Designing a helical minibinder against a TfoX/Sxy family protein

The site on this TfoX/Sxy family protein from Bacteroidota mixes aromatic rings and methionines with arginines and lysines, many of them on loops. A binder has to cover the greasy side chains while accommodating the charged ones beside them. All structures and outcomes here are computed, and none has been checked by measurement.

Target sequence: MAGEPLILERIRNIFAAKGVEWVEKRMFGGDCFLIDDKMCLGTYRGGLLLRIDPEEENVLAEKPFVSRMIHGGRVMKGYLSIEPRAYLSDIELEFWVVKCLDFNPKAKSSKQK

Starting binder, 76 residues: MFYEFLEKYREFKRLMKRLRRMAEEGGDEEEIERLFKKAEKLVEEIIERYEHYEAAKEYIEDIEKDLFFFVQEYRN

Here is the predicted structure of the unmutated complex.
């Protein structure tokens, strides 16, 4: 996807400014940012897939250009898909990145016992 | 071959359907673990062989999501 490099740099800049250490991996057809081996957020279907606090999901899902992640006919709790119009400004993007960063320490590892 | 890919894809989907049913119904944990390891190995084979194949891209995305979300829902 030719447009994805710009959003990746915007996310990297936010992580760097906050002193975050991350790893990037190809996942779900896009690029995923992992912190402590846990998915934080990534590019997905022309937008972003976010891992956020399930307790905030209902409130955050009411925002414009935000959808719950559905897979196999089920809602994936704690995962939101957002369209580019949800993060046009850097302030808007940082809002979403911070939500993901706030949840990441509480998240369960993607690698299991 | 795309037909070989589709057979591998279908095998994976059947395996995951069985795994999810067993996990939801409280099936034998040892059998669940064995089947999960089988599913992981199948995913590795599919991605390694077919990831550069344009026709397979959406199927591989589905496979990755299926395995990822099973782990999030069941094994956490």
């Amino acid at each position: 996807m030719a447009g994805e490099p710009l959003i990746l740099e915007r996310i990297r800049n936010i992580f760097a400014a906050k002193g975050v250490e991350w790893v990037e991996k190809r996942m779900f057809g896009g690029d995923c940012f992992l912190i402590d081996d846990k998915m934080c957020l990534g590019t997905y279907r022309g937008g972003l897939l976010l891992r956020i606090d399930p307790e905030e999901e209902n409130v955050l899902a009411e925002k414009p250009f935000v959808s719950r992640m559905i897979h196999g006919g089920r809602v994936m709790k704690g995962y939101l898909s957002i369209e580019p119009r949800a993060y046009l400004s850097d302030i808007e993007l940082e809002f979403w990145v911070v939500k993901c960063l706030d949840f990441n320490p509480k998240a369960k590892s993607s690698k299991q016992k | 071959m795309f037909y070989e890919f589709l057979e591998k894809y279908r095998e994976f989907k059947r395996l995951m359907k069985r795994l999810r049913r067993m996990a939801e119904e409280g099936g034998d944990e040892e059998e669940i673990e064995r089947l999960f390891k089988k599913a992981e190995k199948l995913v590795e084979e599919i991605i390694e062989r077919y990831e550069h194949y344009e026709a397979a891209k959406e199927y591989i995305e589905d496979i990755e999501k299926d395995l990822f979300f099973f782990v999030q829902e069941y094994r956490n």

The binder meets the target mainly through its third helix. Each trial modifies the running best, initially this starting design. Replacements are always in the binder.

Trial 1 is Glu61Pro/Asp62Arg/Asn76Asp. Should these replacements be made, recognition of the target is predicted to deteriorate. The variant cannot be placed reliably. Proline gives up the salt bridge from Glu61 to target Arg45 and may distort the helix, though the other replacements could contribute.

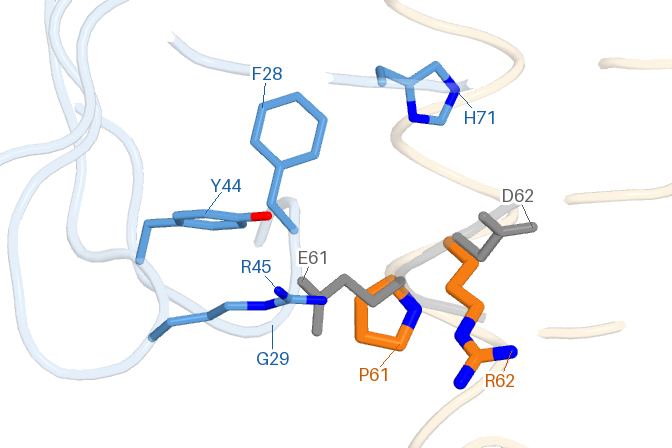
Glu61Pro and Asp62Arg near target Phe28, Arg45 and His71, with old side chains gray, new ones orange and target residues blue. Only one of the repeated predictions is pictured each time, with dashes for its possible hydrogen bonds; the description keeps to bonds found in a majority of the models.

Under Asp62Ala/Phe68Met, trial 2, modelled binding is worse, and the binding mode is uncertain. Binder Asp62 only grazes the target, whereas Phe68 lies against target Met27, Phe28, Met39, Tyr79 and Ser110. Losing that ring is the likelier cause.

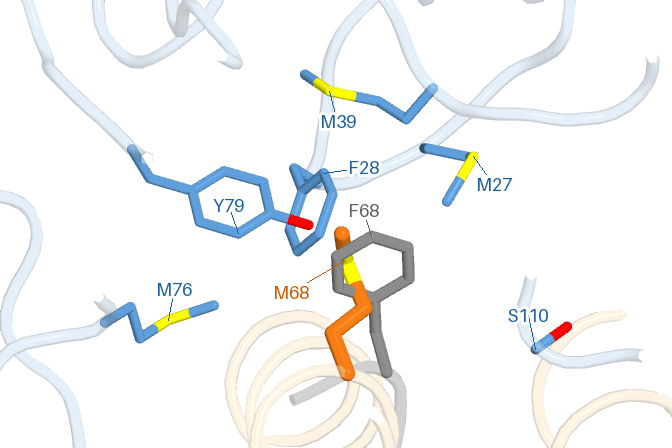
Phe68Met with target Met27, Phe28, Met39 and Tyr79.

In trial 3, Glu61Met/Lys65Asn/Arg75Leu leaves the binder's predicted hold looser, with no dependable placement. Binder Lys65 reaches across target Phe28, Tyr44, Met69 and His71, and asparagine is probably too short and polar to substitute. The Arg45 salt bridge is also given up.

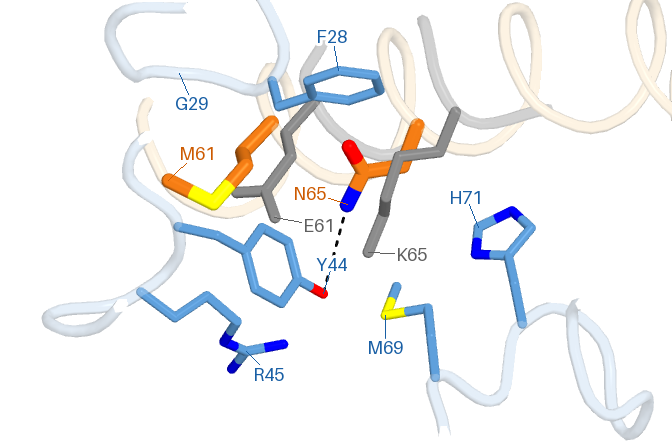
Lys65Asn and Glu61Met with target Phe28, Tyr44, Arg45 and Met69.

Trial 4, the Arg20Ile/Glu64Asp/Lys65Met variant, brings no predicted gain or loss and is set aside. Binder Asp64 preserves the hydrogen bond to the backbone of target Phe28. Met65 covers the same surface as lysine, losing a hydrogen bond to target Tyr44 but removing a positive charge near Arg45. Ile20 gives up both contact and repulsion with target Arg74. These effects may cancel.

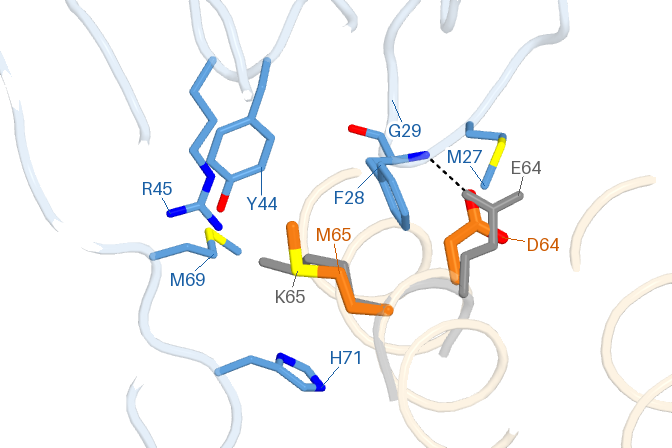
Lys65Met and Glu64Asp with target Phe28, Tyr44 and Arg45.

For trial 5, Glu64Gln/Phe69Leu/Glu73Gln, the computed outcome is a large loss, without a trustworthy complex. The binder sheds the charge beside target Phe28, the salt bridge to Arg74, and a ring touching Met69, His71, Met76 and Tyr79. Their costs cannot be separated.

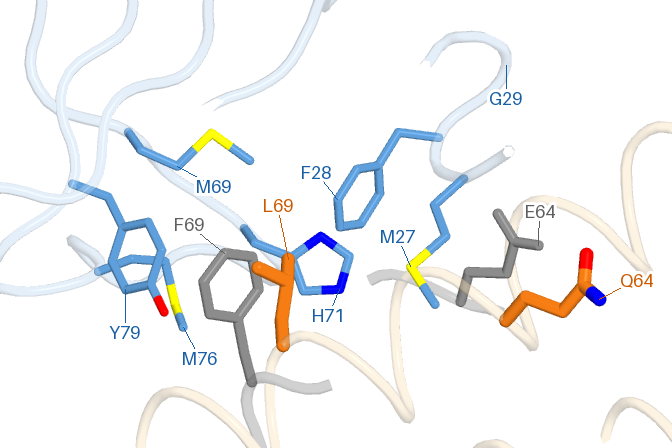
Phe69Leu and Glu64Gln with target Phe28, His71, Met76 and Tyr79.

Should Arg20Gln/Val71Met/Asn76Ile be made, as in trial 6, recognition is expected to continue about unaltered, so the starting design stays. Binder Met71 settles against the target loop from Ser110 to Gln112, while Ile76 lets go of Lys108 and Gln20 largely withdraws from Arg74. This looks like an even exchange of peripheral contacts.

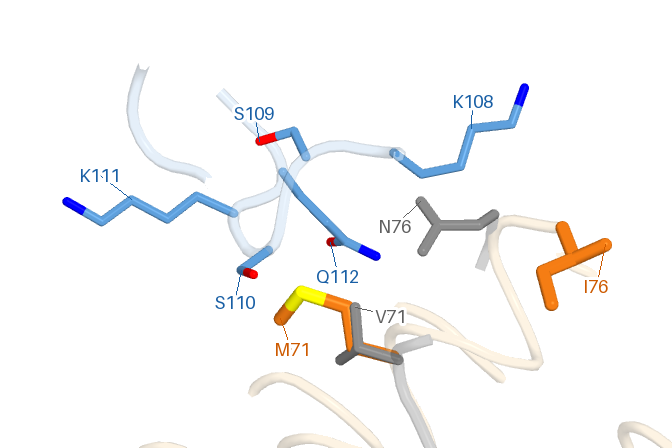
Val71Met and Asn76Ile beside target Lys108 through Gln112.

Under Glu33Arg/Gln72Asp, trial 7, predicted binding is better, and this becomes the running best. Binder Gln72 hydrogen-bonds to target Arg51; aspartate turns that into a salt bridge and also touches and hydrogen-bonds to Tyr79. Position 33 has no lasting target contact before or after, so the new charge pair is the likelier explanation.

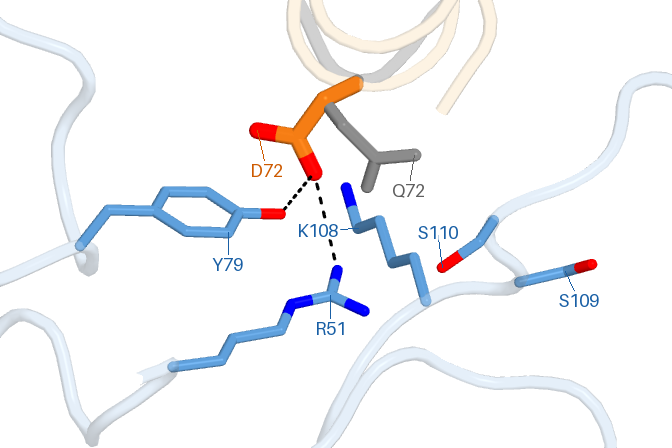
Gln72Asp with target Arg51 and Tyr79.

In trial 8, Phe68Leu/Val71Gln leaves the modelled hold far looser and the binder's position unresolved. Binder Val71 touches only target Ser110. As with methionine earlier, leucine at 68 may lack the broad, flat face that suits target Phe28, Met39 and Tyr79.

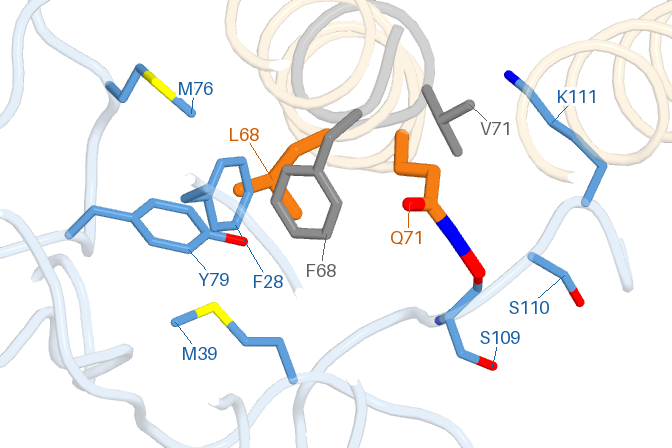
Phe68Leu and Val71Gln with target Phe28, Met39, Tyr79 and Ser110.

Trial 9, the Lys65Leu/Phe68Tyr/Arg75Leu variant, is predicted to bind better and is kept as the running best. Binder Leu65 gives up lysine's hydrogen bond to target Tyr44 but covers Phe28, Tyr44, Met69 and His71 without repelling Arg45. Tyr68 retains most of the ring contacts and adds a hydrogen bond to target Tyr79. Position 75 still only brushes Gln112. Both central replacements plausibly help, but neither is tested alone.

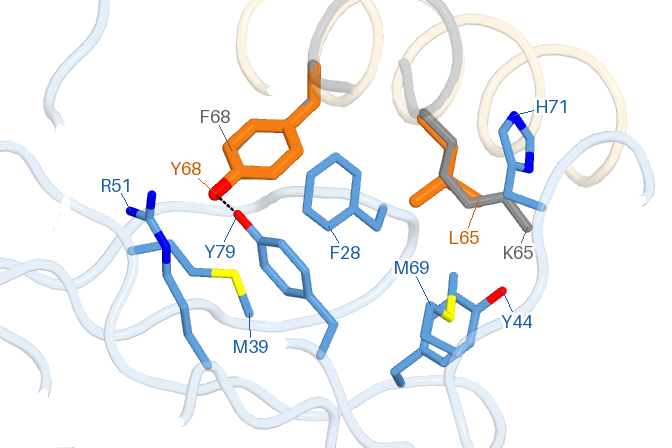
Phe68Tyr and Lys65Leu with target Phe28, Met39, Tyr44 and Tyr79.

For trial 10, Asp62Glu/Glu64Val/Leu75Thr, the predicted outcome is a large loss. Binder Val64 still touches target Phe28 but cannot hydrogen-bond to its backbone. Glu62 remains marginal and Thr75 picks up target Lys113, so the missing bond is the main suspect. Valine also favors helices less than glutamate does.

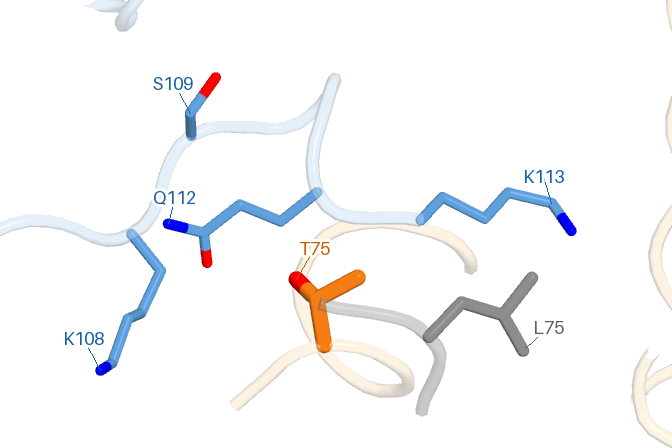
Leu75Thr with target Gln112 and Lys113.

Should Glu64Asp/Leu65Val be made, in trial 11, recognition is expected to deteriorate. Binder Asp64 again keeps its hydrogen bond, but the shorter Val65 no longer reaches target Tyr44 or Met69. Binder Asp66 and Phe69 also lose their interactions with target His71, suggesting that leucine helps seat this stretch of helix.

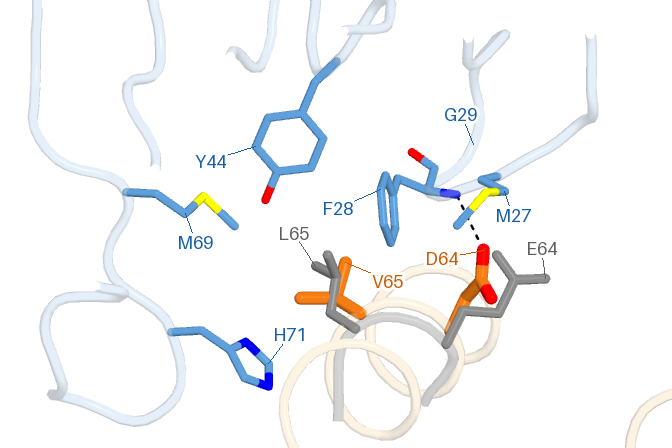
Leu65Val and Glu64Asp with target Phe28, Tyr44, Met69 and His71.

Under Lys37Asn/Phe69Trp, trial 12, computed binding is worse. Binder position 37 stays at the fringe. Trp69 keeps target His71 and Met76 and reaches Arg74, but abandons Met69 and Tyr79. The larger ring apparently does not fit where phenylalanine sits.

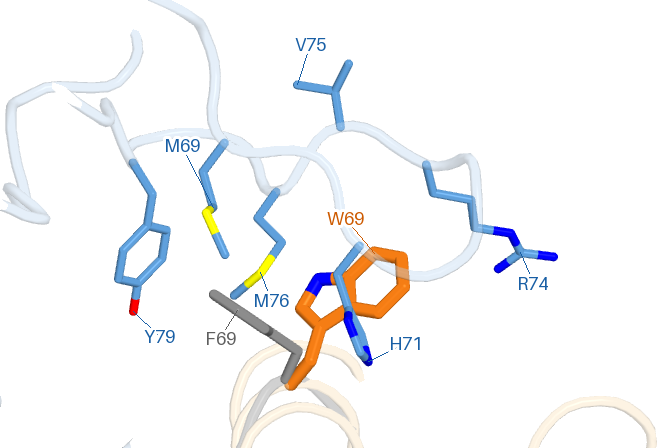
Phe69Trp with target Met69, His71, Arg74, Met76 and Tyr79.

In trial 13, Arg20Trp/Asp72Val/Leu75Tyr leaves the predicted hold looser. Binder Val72 touches target Ser110 but forfeits the bonds to Arg51 and Tyr79, and Tyr75 finds no stable partner. Trp20 rests against target Arg74, whose salt bridge passes from binder Glu73 to Glu24. The result fits a preference for an acid at 72.

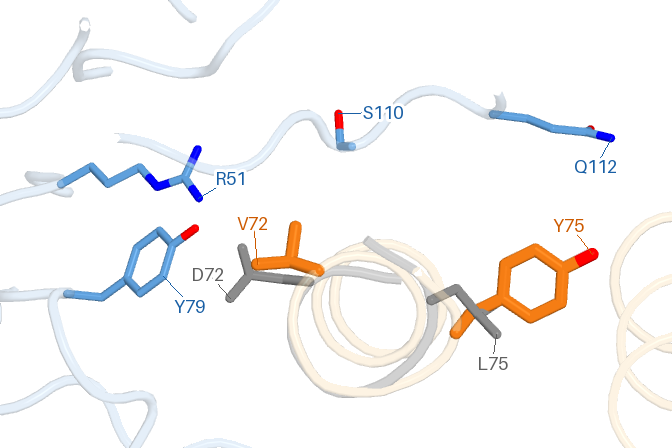
Asp72Val and Leu75Tyr with target Arg51, Tyr79, Ser110 and Gln112.

Trial 14, the Phe36Asn/Leu65Ser/Val71Thr variant, is predicted to bind far worse and is dropped. No reliable complex emerges. Serine at 65 is probably too small and polar for the target surface around Phe28 and Met69, and losing Phe36 might also unsettle the binder's fold.

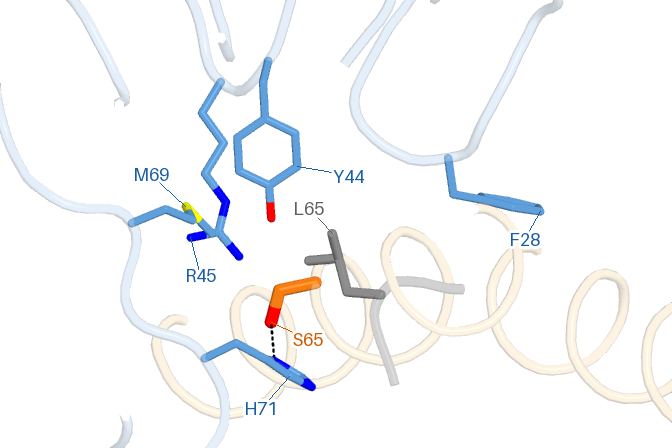
Leu65Ser with target Phe28, Tyr44, Met69 and His71.

For trial 15, Arg20Ala/Glu64Ile/Phe69Met, the modelled outcome is a large loss, with the binding mode in doubt. Isoleucine cannot bond to the backbone of target Phe28 as Glu64 does, and methionine removes the ring beside His71 and Tyr79. Either may matter more than position 20, which has already tolerated change.

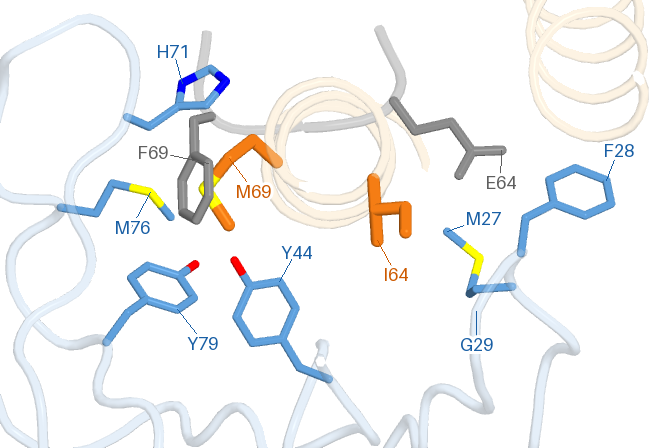
Phe69Met and Glu64Ile with target Phe28, His71, Met76 and Tyr79.

Should Asp62His/Leu65Phe/Tyr68Trp be made, in trial 16, recognition is predicted to deteriorate sharply. Binder His62 now leans on target His71, Phe65 additionally reaches Leu49, and Trp68 keeps the hydrogen bond to Tyr79, though it no longer nestles against that residue. The contacts do not explain so large a loss; crowding is one possibility.

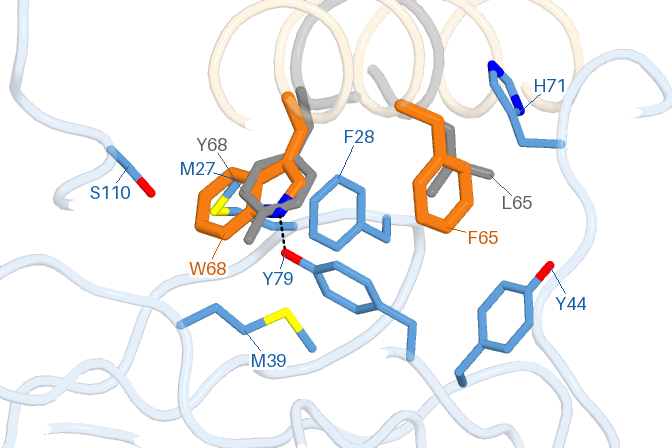
Tyr68Trp and Leu65Phe with target Phe28, Met39, Tyr44 and Tyr79.

Under Glu64Pro/Leu75Tyr, trial 17, expected binding is far worse, and the binder cannot be positioned with confidence. Position 75 is peripheral. Proline at 64 removes the carboxylate that bonds to target Phe28 and probably disrupts the helix as well.

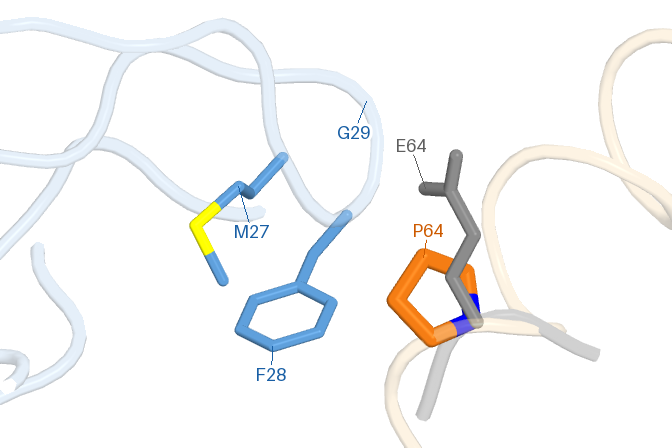
Glu64Pro, laid onto the earlier design's pose, with target Met27, Phe28 and Gly29.

In trial 18, Phe5Ile/Ile32Val/Glu61Ile leaves the predicted hold tighter and becomes the running best. Binder Ile61 lies against target Phe28 and Gly29, while binder Glu58 takes over the salt bridge to Arg45. The interface thus seems to gain nonpolar cover without losing a charge pair. Positions 5 and 32 make no persistent target contact but could act through the fold.

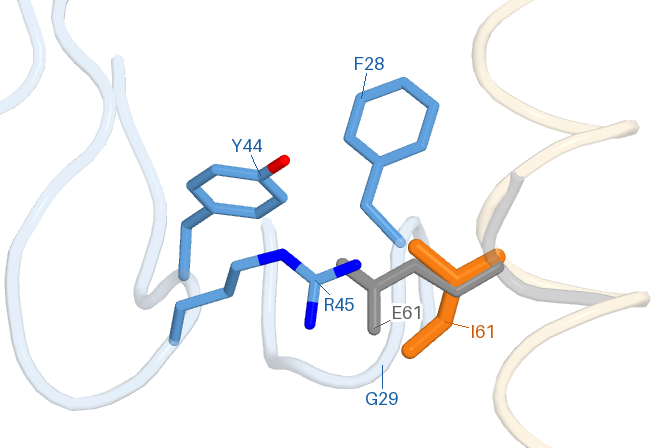
Glu61Ile with target Phe28, Gly29 and Arg45.

This design is the overall best, carrying the replacements from trials 7, 9 and 18. It is predicted to bind far better than the start, with a confidently modelled interface in which binder Arg33, Phe36 and Leu75 also meet target Gln112.

Final sequence: MFYEILEKYREFKRLMKRLRRMAEEGGDEEEVRRLFKKAEKLVEEIIERYEHYEAAKEYIIDIELDLYFFVDEYLN

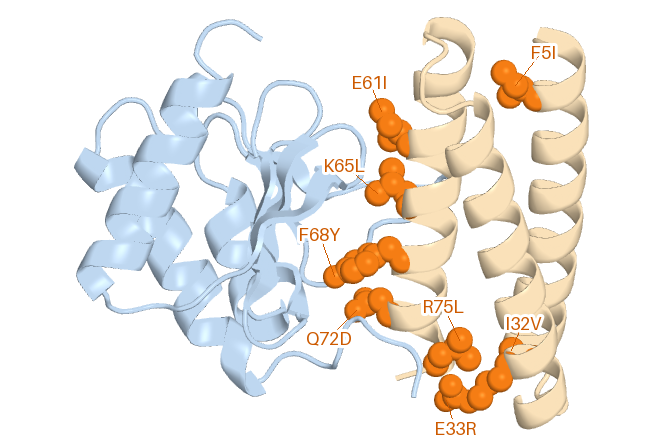
The final complex, with the target pale blue, the binder pale orange and side chains that differ from the start as orange spheres.

The predictions favor a helix with a closely fitted nonpolar face bordered by acids, although every preference is inferred from combined replacements. On the binder, that face has isoleucine at 61 over target Phe28 and Gly29, and leucine at 65 across Phe28, Tyr44, Met69 and His71. It continues with tyrosine at 68, touching target Phe28 and Met39 and bonding to Tyr79, and phenylalanine at 69 among Met69, His71, Met76 and Tyr79.

Around it, the predictions favor a carboxylate at binder position 64 for the backbone of target Phe28, Asp66 for His71, and Glu58, Asp72 and Glu73 for target Arg45, Arg51 and Arg74, respectively. Binder positions 20 and 75 appear more forgiving. The models discourage proline in the contact helix, loss of the acid at 64 or 72, short side chains at 65, and either tryptophan or non-aromatic residues at 68 and 69.